# Side-chain swaps in an antibody Fv against a Nitrospinota cytoplasmic protein

Target, a cytoplasmic protein from a Nitrospinota bacterium: MSENATGSRPPYIPGTPEELDAVIAAPDNHEIVFENERVRVLRVTIQPGELEKEHTHKWESVFTIMSFPKLTYYNEKGEACAISEDRREGVPFWLGREGLHAVENHGDKPLEAIRVEIKD

Starting Fv: VH: EVQLVESGGGLVQPGGSLRLSCAASGFTINSKAIHWVRQAPGKGLEWVASIQVRVKFSSYADSVKGRFTISADTSKNTAYLQMNSLRAEDTAVYYCARKGPKNTGSPNYFAYWGQGTLVTVSS VL: DIQMTQSPSSLSASVGDRVTITCRASQSIYNLLAWYQQKPGKAPKLLIYSANKLQSGVPSRFSGSRSGTDFTLTISSLQPEDFATYYCQQNWGRRPTFGQGTKVEIK

This is the structural model for those sequences.
Amino acid sequence: MSENATGSRPPYIPGTPEELDAVIAAPDNHEIVFENERVRVLRVTIQPGELEKEHTHKWESVFTIMSFPKLTYYNEKGEACAISEDRREGVPFWLGREGLHAVENHGDKPLEAIRVEIKD
Amino acid sequence: EVQLVESGGGLVQPGGSLRLSCAASGFTINSKAIHWVRQAPGKGLEWVASIQVRVKFSSYADSVKGRFTISADTSKNTAYLQMNSLRAEDTAVYYCARKGPKNTGSPNYFAYWGQGTLVTVSS
Amino acid sequence: DIQMTQSPSSLSASVGDRVTITCRASQSIYNLLAWYQQKPGKAPKLLIYSANKLQSGVPSRFSGSRSGTDFTLTISSLQPEDFATYYCQQNWGRRPTFGQGTKVEIK
């Protein structure tokens, strides 16, 4: 648990404008690599020192991190939020829908992940 | 090599219309957003519009919303800016631009620009 | 929309001078700021991205820095090819916005 994290992870708000969806608002960090009527699969990439643009995720997801640098997760107020300490490279975990947020890579290697979004 | 070439500028009267083209090469416009940025004579830069073909999303500056329409033809690898109800304040050089790849210019910054095409709105 | 206030609007300098140009954002934009150089009749050229990172092919005499919402472009030793207009641009907001520009002229 980070001693500096004071923010709450933002809940997804129904009615959020489409332009804030991850693939629209942060397209260089969220590449669609597969999509059908059930799922949308994203390749997530954040380079060392990069802060992604603010965005939302409207669907629940299975998230698998392949390259896991030091990250800071900012909520809609710019507050750092805790990142679960049990996350490991190659181990899938569940993420709920996310309100407006942005992630910064403080490490010296890229964040690389696959996010499988489950459509309603 | 990434290249962007604008065309379609010219002299038009107020209330008139023009369509600008941005021919892209070295990448597919389906993979990267195309932006239009304009610069009035002797003035600074103003973002005008963008299109993300893959996700079918377009965005406009408030100053042109309702009058300008951005579109794309992927078979010609070309984006268009349809400008209607033109006003004197629309007089500018119009650039099309694309953001750099992650490893050369980081996302969100315009690394590639065309040469520009001049639109003059005058009686 | 996020306003970018750029200063000065113009400056005169000699070859070899240290030149400093500033931009202030109307709200936090973190480090999502770029600097562009534009010469007459040419398209803008990206110099600095992410506030302080040098674009490939740009000379090391160019540097950028950030303090809160204040951003600075520095040219450590001005060269003849550096006489141009410089623009900052934020890309944190939904729409990119530019500063009004700073024209760097020969003294």

The site included a helical stretch of the target, from E18 to D28, and a loop from E50 to E54. Binder residues carry the prefix VH or VL, numbered sequentially along each chain, and unprefixed residues are the target's. All structures were computed, so every binding effect is a prediction and none a measurement. Each variant was built on the best design so far, the incumbent, and compared with it.

## CDR-H2 and the helical stretch

The first variant combined VH F57->Y with VL L32->Y, VL K53->V and VL R94->K. VH F57 had packed on E19 and I24, VL L32 had rested on L51, VL K53 had grazed P48 and G49, and VL R94 had formed a salt bridge with E19. Following these swaps, the modelled complex was far less stable. No reliable pose emerged, leaving the cause unassigned.

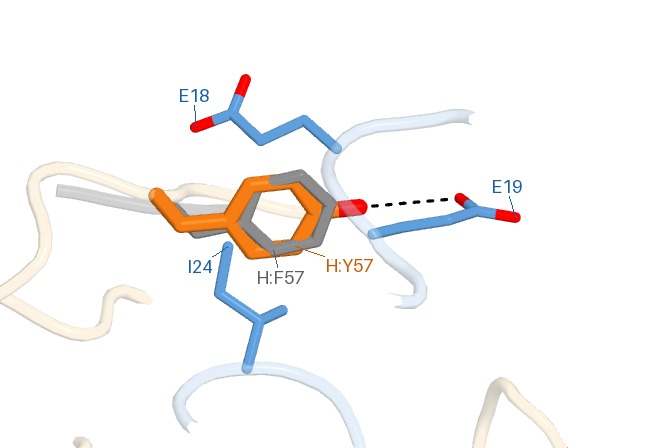
VH F57->Y beside E18, E19 and I24, with the old side chain gray, the new one orange and target residues blue. Each close-up shows one of several predicted models, with close polar atoms joined by dashes; the text counts only contacts that most of the models share.

Next came VH R54->I, at a residue skimming E31 and I32, and VH F57->M, at the ring against E19 and I24. In the computational screen, the pair was predicted to weaken binding sharply. The Fv could not be placed with confidence. Flexible methionine may have replaced a flat ring poorly, though its effect was not isolated.

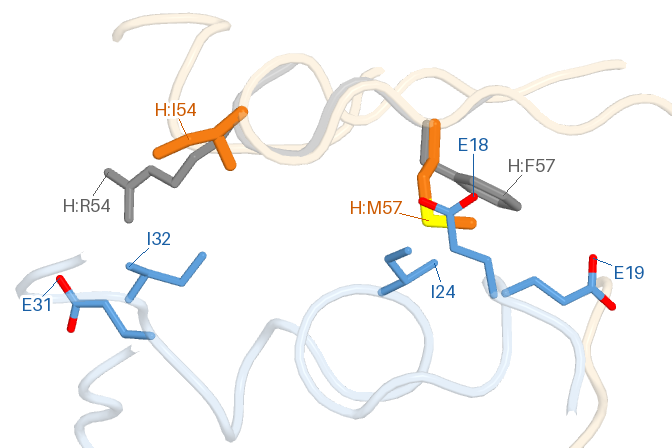
VH F57->M and VH R54->I near E19, I24, E31 and I32, laid onto the incumbent's pose.

VH K32->S replaced a lysine salt-bridged to D28, while VH P107->V replaced a proline just reaching D28 and E50. With both swaps, predicted affinity fell steeply. The binding geometry was uncertain, but serine is short and neutral, so lost charge pairing with D28 was a plausible cause.

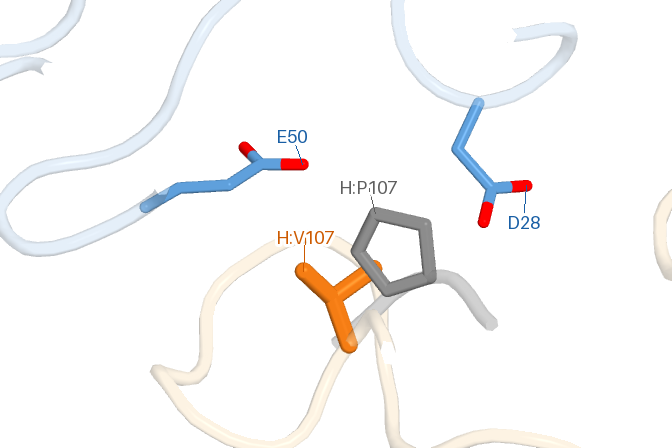
VH P107->V beside D28 and E50.

## CDR-H3, CDR-L3 and their neighbors

The next variant carried VH R54->K, VH P107->K, VH Y109->F and VL N91->D. VH R54 and VH P107 had touched the target only lightly, VH Y109 had no lasting contact, and VL N91 had hydrogen-bonded to K53. Predicted binding was stronger, and this variant became the incumbent.

VH K107 packed on D28 and E50 and formed a salt bridge with E50. VL D91 kept the backbone hydrogen bond to K53 and gained a salt bridge with it. VH K54 remained peripheral and VH F109 stayed off the target, while VH F57 also reached E18. The new charge pairs probably helped, although no swap was tested alone.

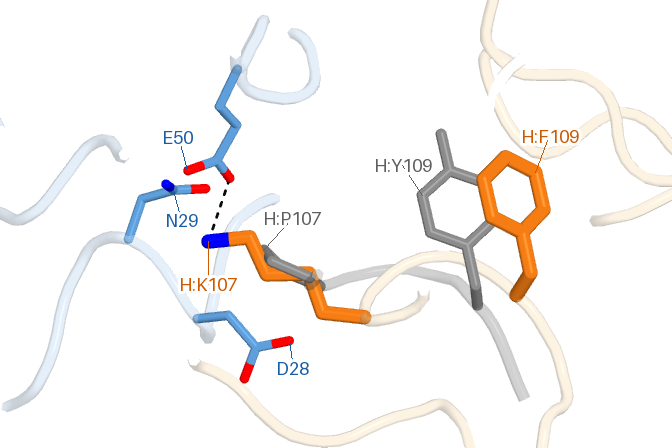
VH P107->K and VH Y109->F with D28, N29 and E50.

VH N103->G, at a position without steady contact, was joined by VH K107->L, VL D91->R and VL W92->F. VH K107 and VL D91 had paired with E50 and K53, respectively, and VL W92 had covered L51, K53 and E54. As a result, computed affinity dropped greatly. Without a dependable pose, the reason could only be inferred: leucine cannot pair with E50, and arginine would bring positive charge toward K53.

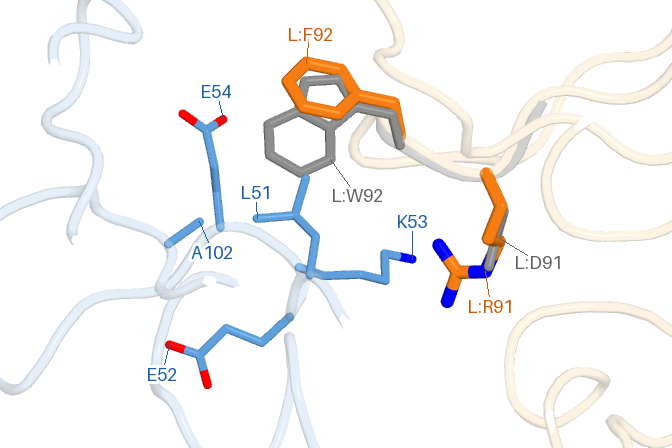
VL W92->F and VL D91->R near L51, K53 and E54, overlaid on the incumbent's pose.

Another variant combined VH K54->Y, VH F57->L, VH S59->K and VL G93->S. VH F57 had packed on E18, E19 and I24, whereas the others had only brushed the target. The set was predicted to disfavor complex formation strongly. No credible pose was found. Replacement of VH F57 was again a suspect, and again confounded by other swaps.

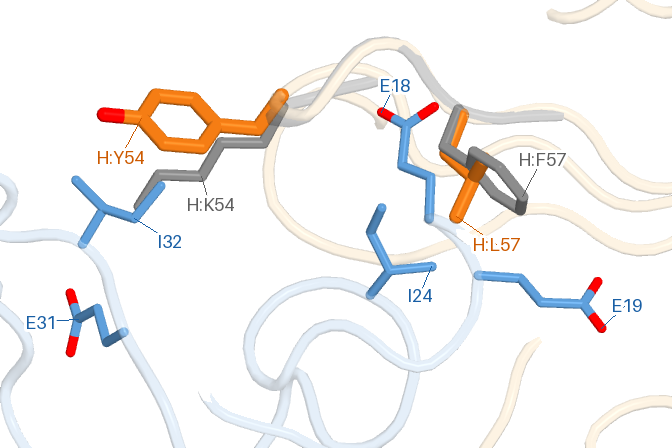
VH F57->L and VH K54->Y near E18, E19, I24, E31 and I32, superimposed on the incumbent's pose.

VH K107->R and VL R94->K exchanged basic side chains. The lysine had bridged to E50, and the arginine had bridged to E19 while packing on L20. Following the exchange, the modelled complex was much less stable, with no settled pose. Both charges were preserved, suggesting that reach or hydrogen-bonding geometry mattered at one position or both.

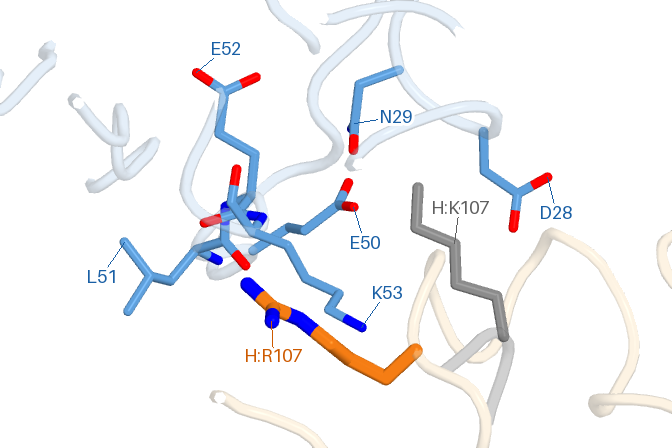
VH K107->R near D28, E50 and K53, laid onto the incumbent's pose.

VH V55->T altered a residue packed on V23, and VL D91->G removed the salt-bridge partner of K53. The screen predicted much weaker binding and gave no trustworthy pose. A hydroxyl beside nonpolar V23, the missing carboxylate, or both could have been responsible.

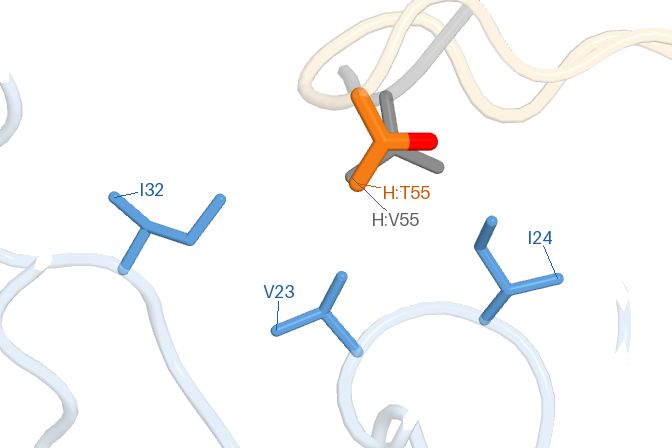
VH V55->T beside V23, I24 and I32.

## Residues facing I24, D28 and K53

VH Q52->N was paired with VH N108->S. The glutamine had packed on I24 and hydrogen-bonded to its backbone, while the asparagine had grazed K53. With these swaps, affinity was expected to decrease. VH N52 merely brushed P27, and VH S108 brushed D28. Asparagine, one methylene shorter than glutamine, apparently could not reach the I24 backbone.

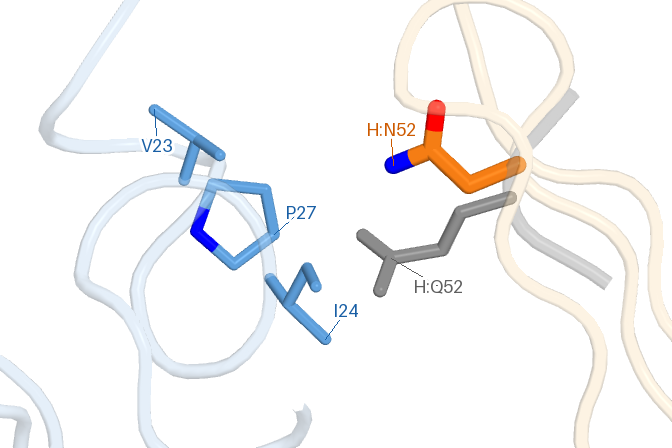
VH Q52->N with V23, I24 and P27.

VH K32->R changed a salt-bridge partner of D28, and VL L32->F enlarged a residue that by then only skimmed K53. Predicted binding was stronger, and both swaps passed into the incumbent. VH R32 retained the D28 bridge, while VL F32 packed on L51 and K53. The broader ring probably covered the leucine and the lysine's aliphatic stem better, though arginine may also have contributed.

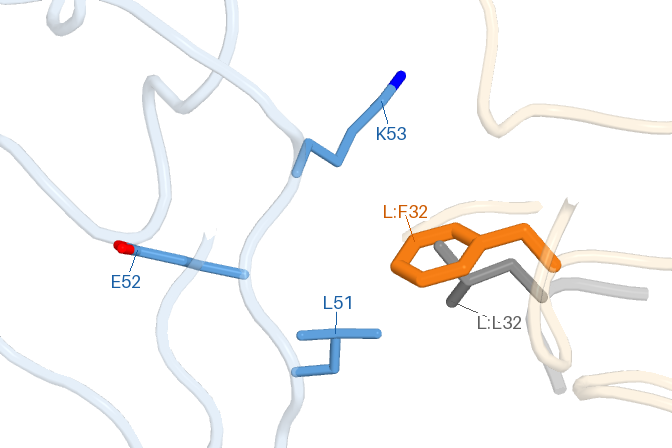
VL L32->F beside L51, E52 and K53.

VH K99->N removed a positive charge lying near K53, and VL R94->K replaced the arginine against E19 and L20. As a result, computed affinity decreased greatly. VH N99 grazed D28, and VL K94 kept the E19 bridge but no longer packed on L20. Elsewhere, VH R32 lost its bridge to D28, and VH K107 left D28 and E50 for I24 and P27. These losses seemingly outweighed any relief from repulsion.

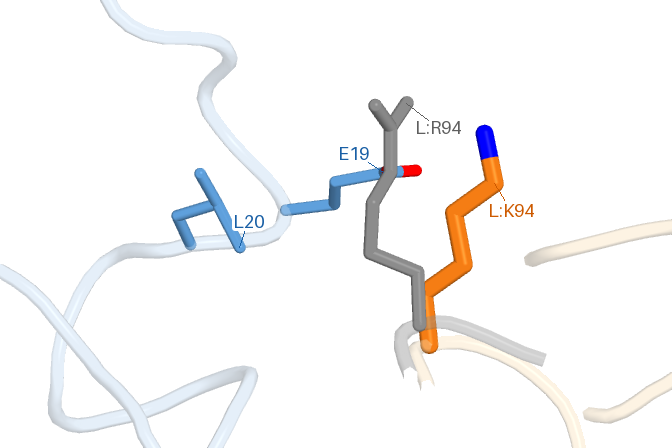
VL R94->K beside E19 and L20.

## The light chain and the E50 to E54 loop

VH G100->P, at a position with no steady target contact, accompanied VL W92->K, at the ring covering L51, K53 and E54. The pair was predicted to favor complex formation, and the variant became the incumbent.

VL K92 packed on E54, forming a salt bridge and a backbone-to-backbone hydrogen bond with it. VH K107 gained a bridge to D28 and VL Y30 reached Y74 and G78, although VL D91 lost its backbone bond to K53. Charge pairing may have suited E54 better than aromatic cover. VH P100 stayed off the target but could have stiffened CDR-H3.

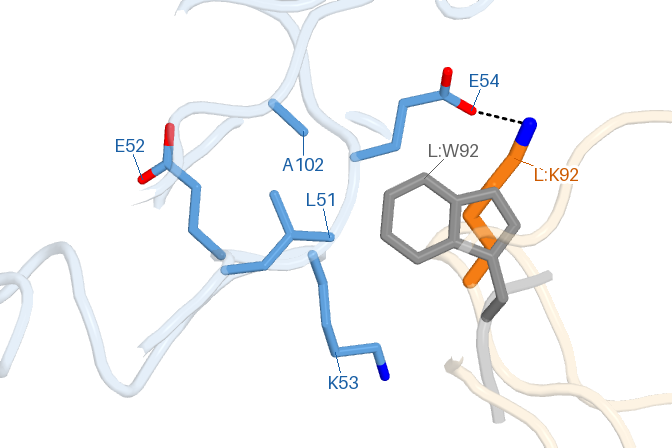
VL W92->K with L51, K53, E54 and A102.

The following variant carried VH R32->K, VH V55->I, VH N108->Q and VL K92->D. VH R32 and VL K92 had bridged to D28 and E54, respectively, while the other two had made only glancing contact. The modelled complex became far less stable.

VH K32 kept its bridge, VH I55 packed on V23 and I24, and VH Q108 packed on K53. VL D92, however, put negative charge beside E54, and VL R94 switched from E19 to E54. VH K107 also lost its D28 bridge. The charge reversal was a likely source of the disruption.

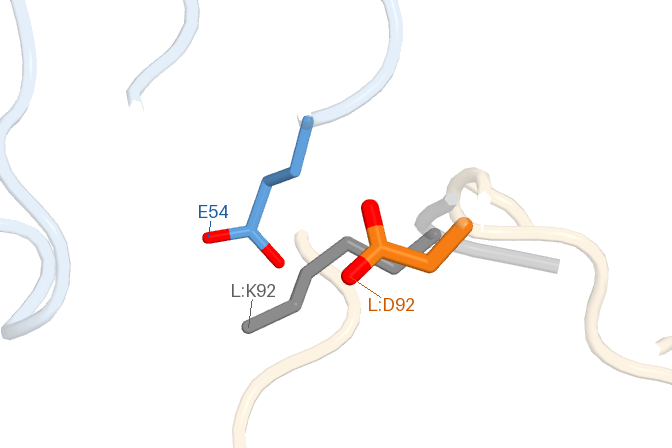
VL K92->D beside E54.

VH K107->R, VH N108->D, VL F32->E and VL K92->W were then combined. The lysines had paired with D28, E50 and E54, the asparagine had skimmed D28 and K53, and the phenylalanine had packed on L51 and K53. The screen predicted a large loss of binding.

VH R107 kept its bridges. VH D108 and VL E32 both paired with K53, but the aspartate lay close to D28 and the glutamate gave up packing on L51. VL W92 restored its earlier packing at the expense of the E54 bridge. Extra acids around K53 apparently did not offset these costs.

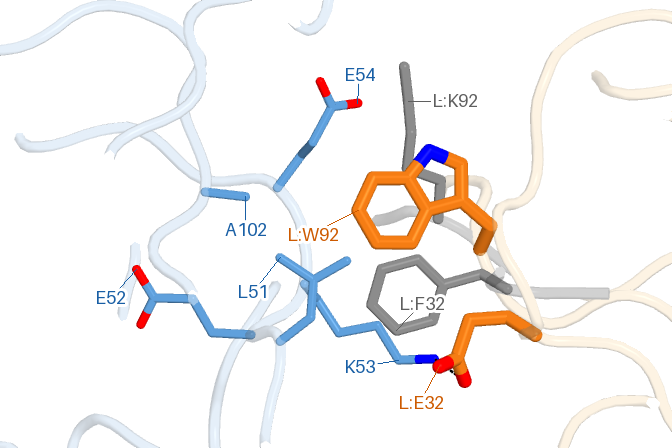
VL K92->W and VL F32->E with L51, K53 and E54.

Another set comprised VH N108->Y, VL Y30->K, VL F32->I and VL R94->N. VH N108 had been marginal, VL Y30 had packed on L51, Y74 and G78, VL F32 on L51 and K53, and VL R94 on P17, E19 and L20. With these swaps, expected affinity fell sharply.

VH Y108 packed on K53 and hydrogen-bonded to the L51 backbone. Yet VL K30 retained only L51, VL I32 lost steady contact, and VL N94 scarcely reached E19 and L20. VL R95 also lost a bridge to E19, and VL K92 loosened from E54. This broad loss of light-chain contact probably dominated.

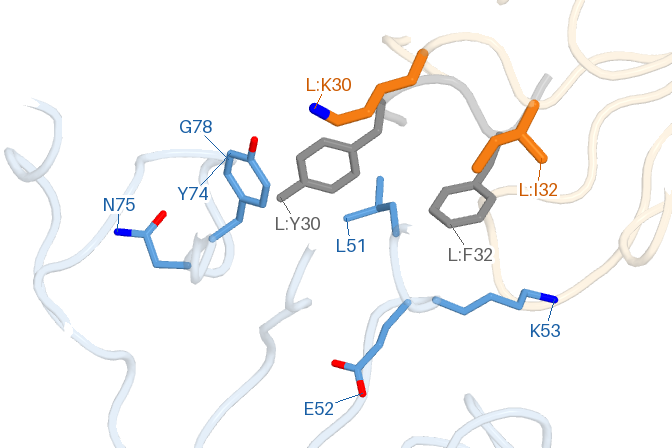
VL Y30->K and VL F32->I near L51, K53, Y74 and G78.

## The interface as a whole

The best design carried VH K32->R, R54->K, G100->P, P107->K and Y109->F, together with VL L32->F, N91->D and W92->K. It was predicted to bind far better than the starting Fv, with a confidently modelled interface.

Final Fv: VH: EVQLVESGGGLVQPGGSLRLSCAASGFTINSRAIHWVRQAPGKGLEWVASIQVKVKFSSYADSVKGRFTISADTSKNTAYLQMNSLRAEDTAVYYCARKPPKNTGSKNFFAYWGQGTLVTVSS VL: DIQMTQSPSSLSASVGDRVTITCRASQSIYNFLAWYQQKPGKAPKLLIYSANKLQSGVPSRFSGSRSGTDFTLTISSLQPEDFATYYCQQDKGRRPTFGQGTKVEIK

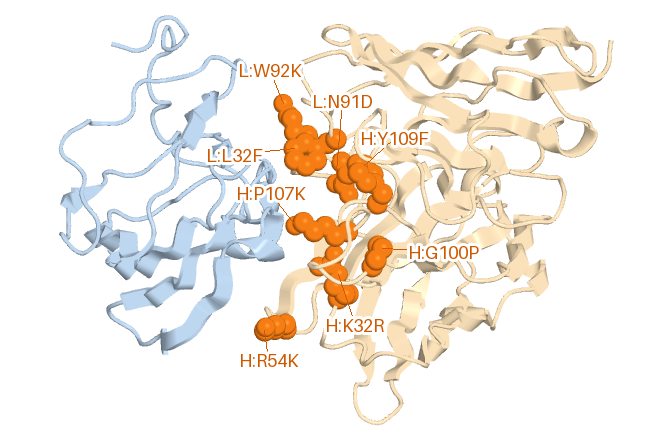
The whole final complex, with the target pale blue, the binder pale orange and side chains that differ from the start as orange spheres.

The predictions favored basic side chains facing the target's acids: VH R32 at D28, VH K107 at D28 and E50, VL K92 at E54, and VL R94 and VL R95 at E19. K53 was best served by an acid at VL 91. Aromatic rings at VL 30 and VL 32 covered L51 and its surroundings, while VH F57 and the long amide of VH Q52 engaged I24.

The predictions disfavored variants that placed acids beside E54 or D28, stripped the VL CDR-L1 rings, shortened VH Q52, or replaced VH F57, VL D91 or VL R94, even conservatively. Because swaps always came in groups, these preferences remained inferences about the individual positions.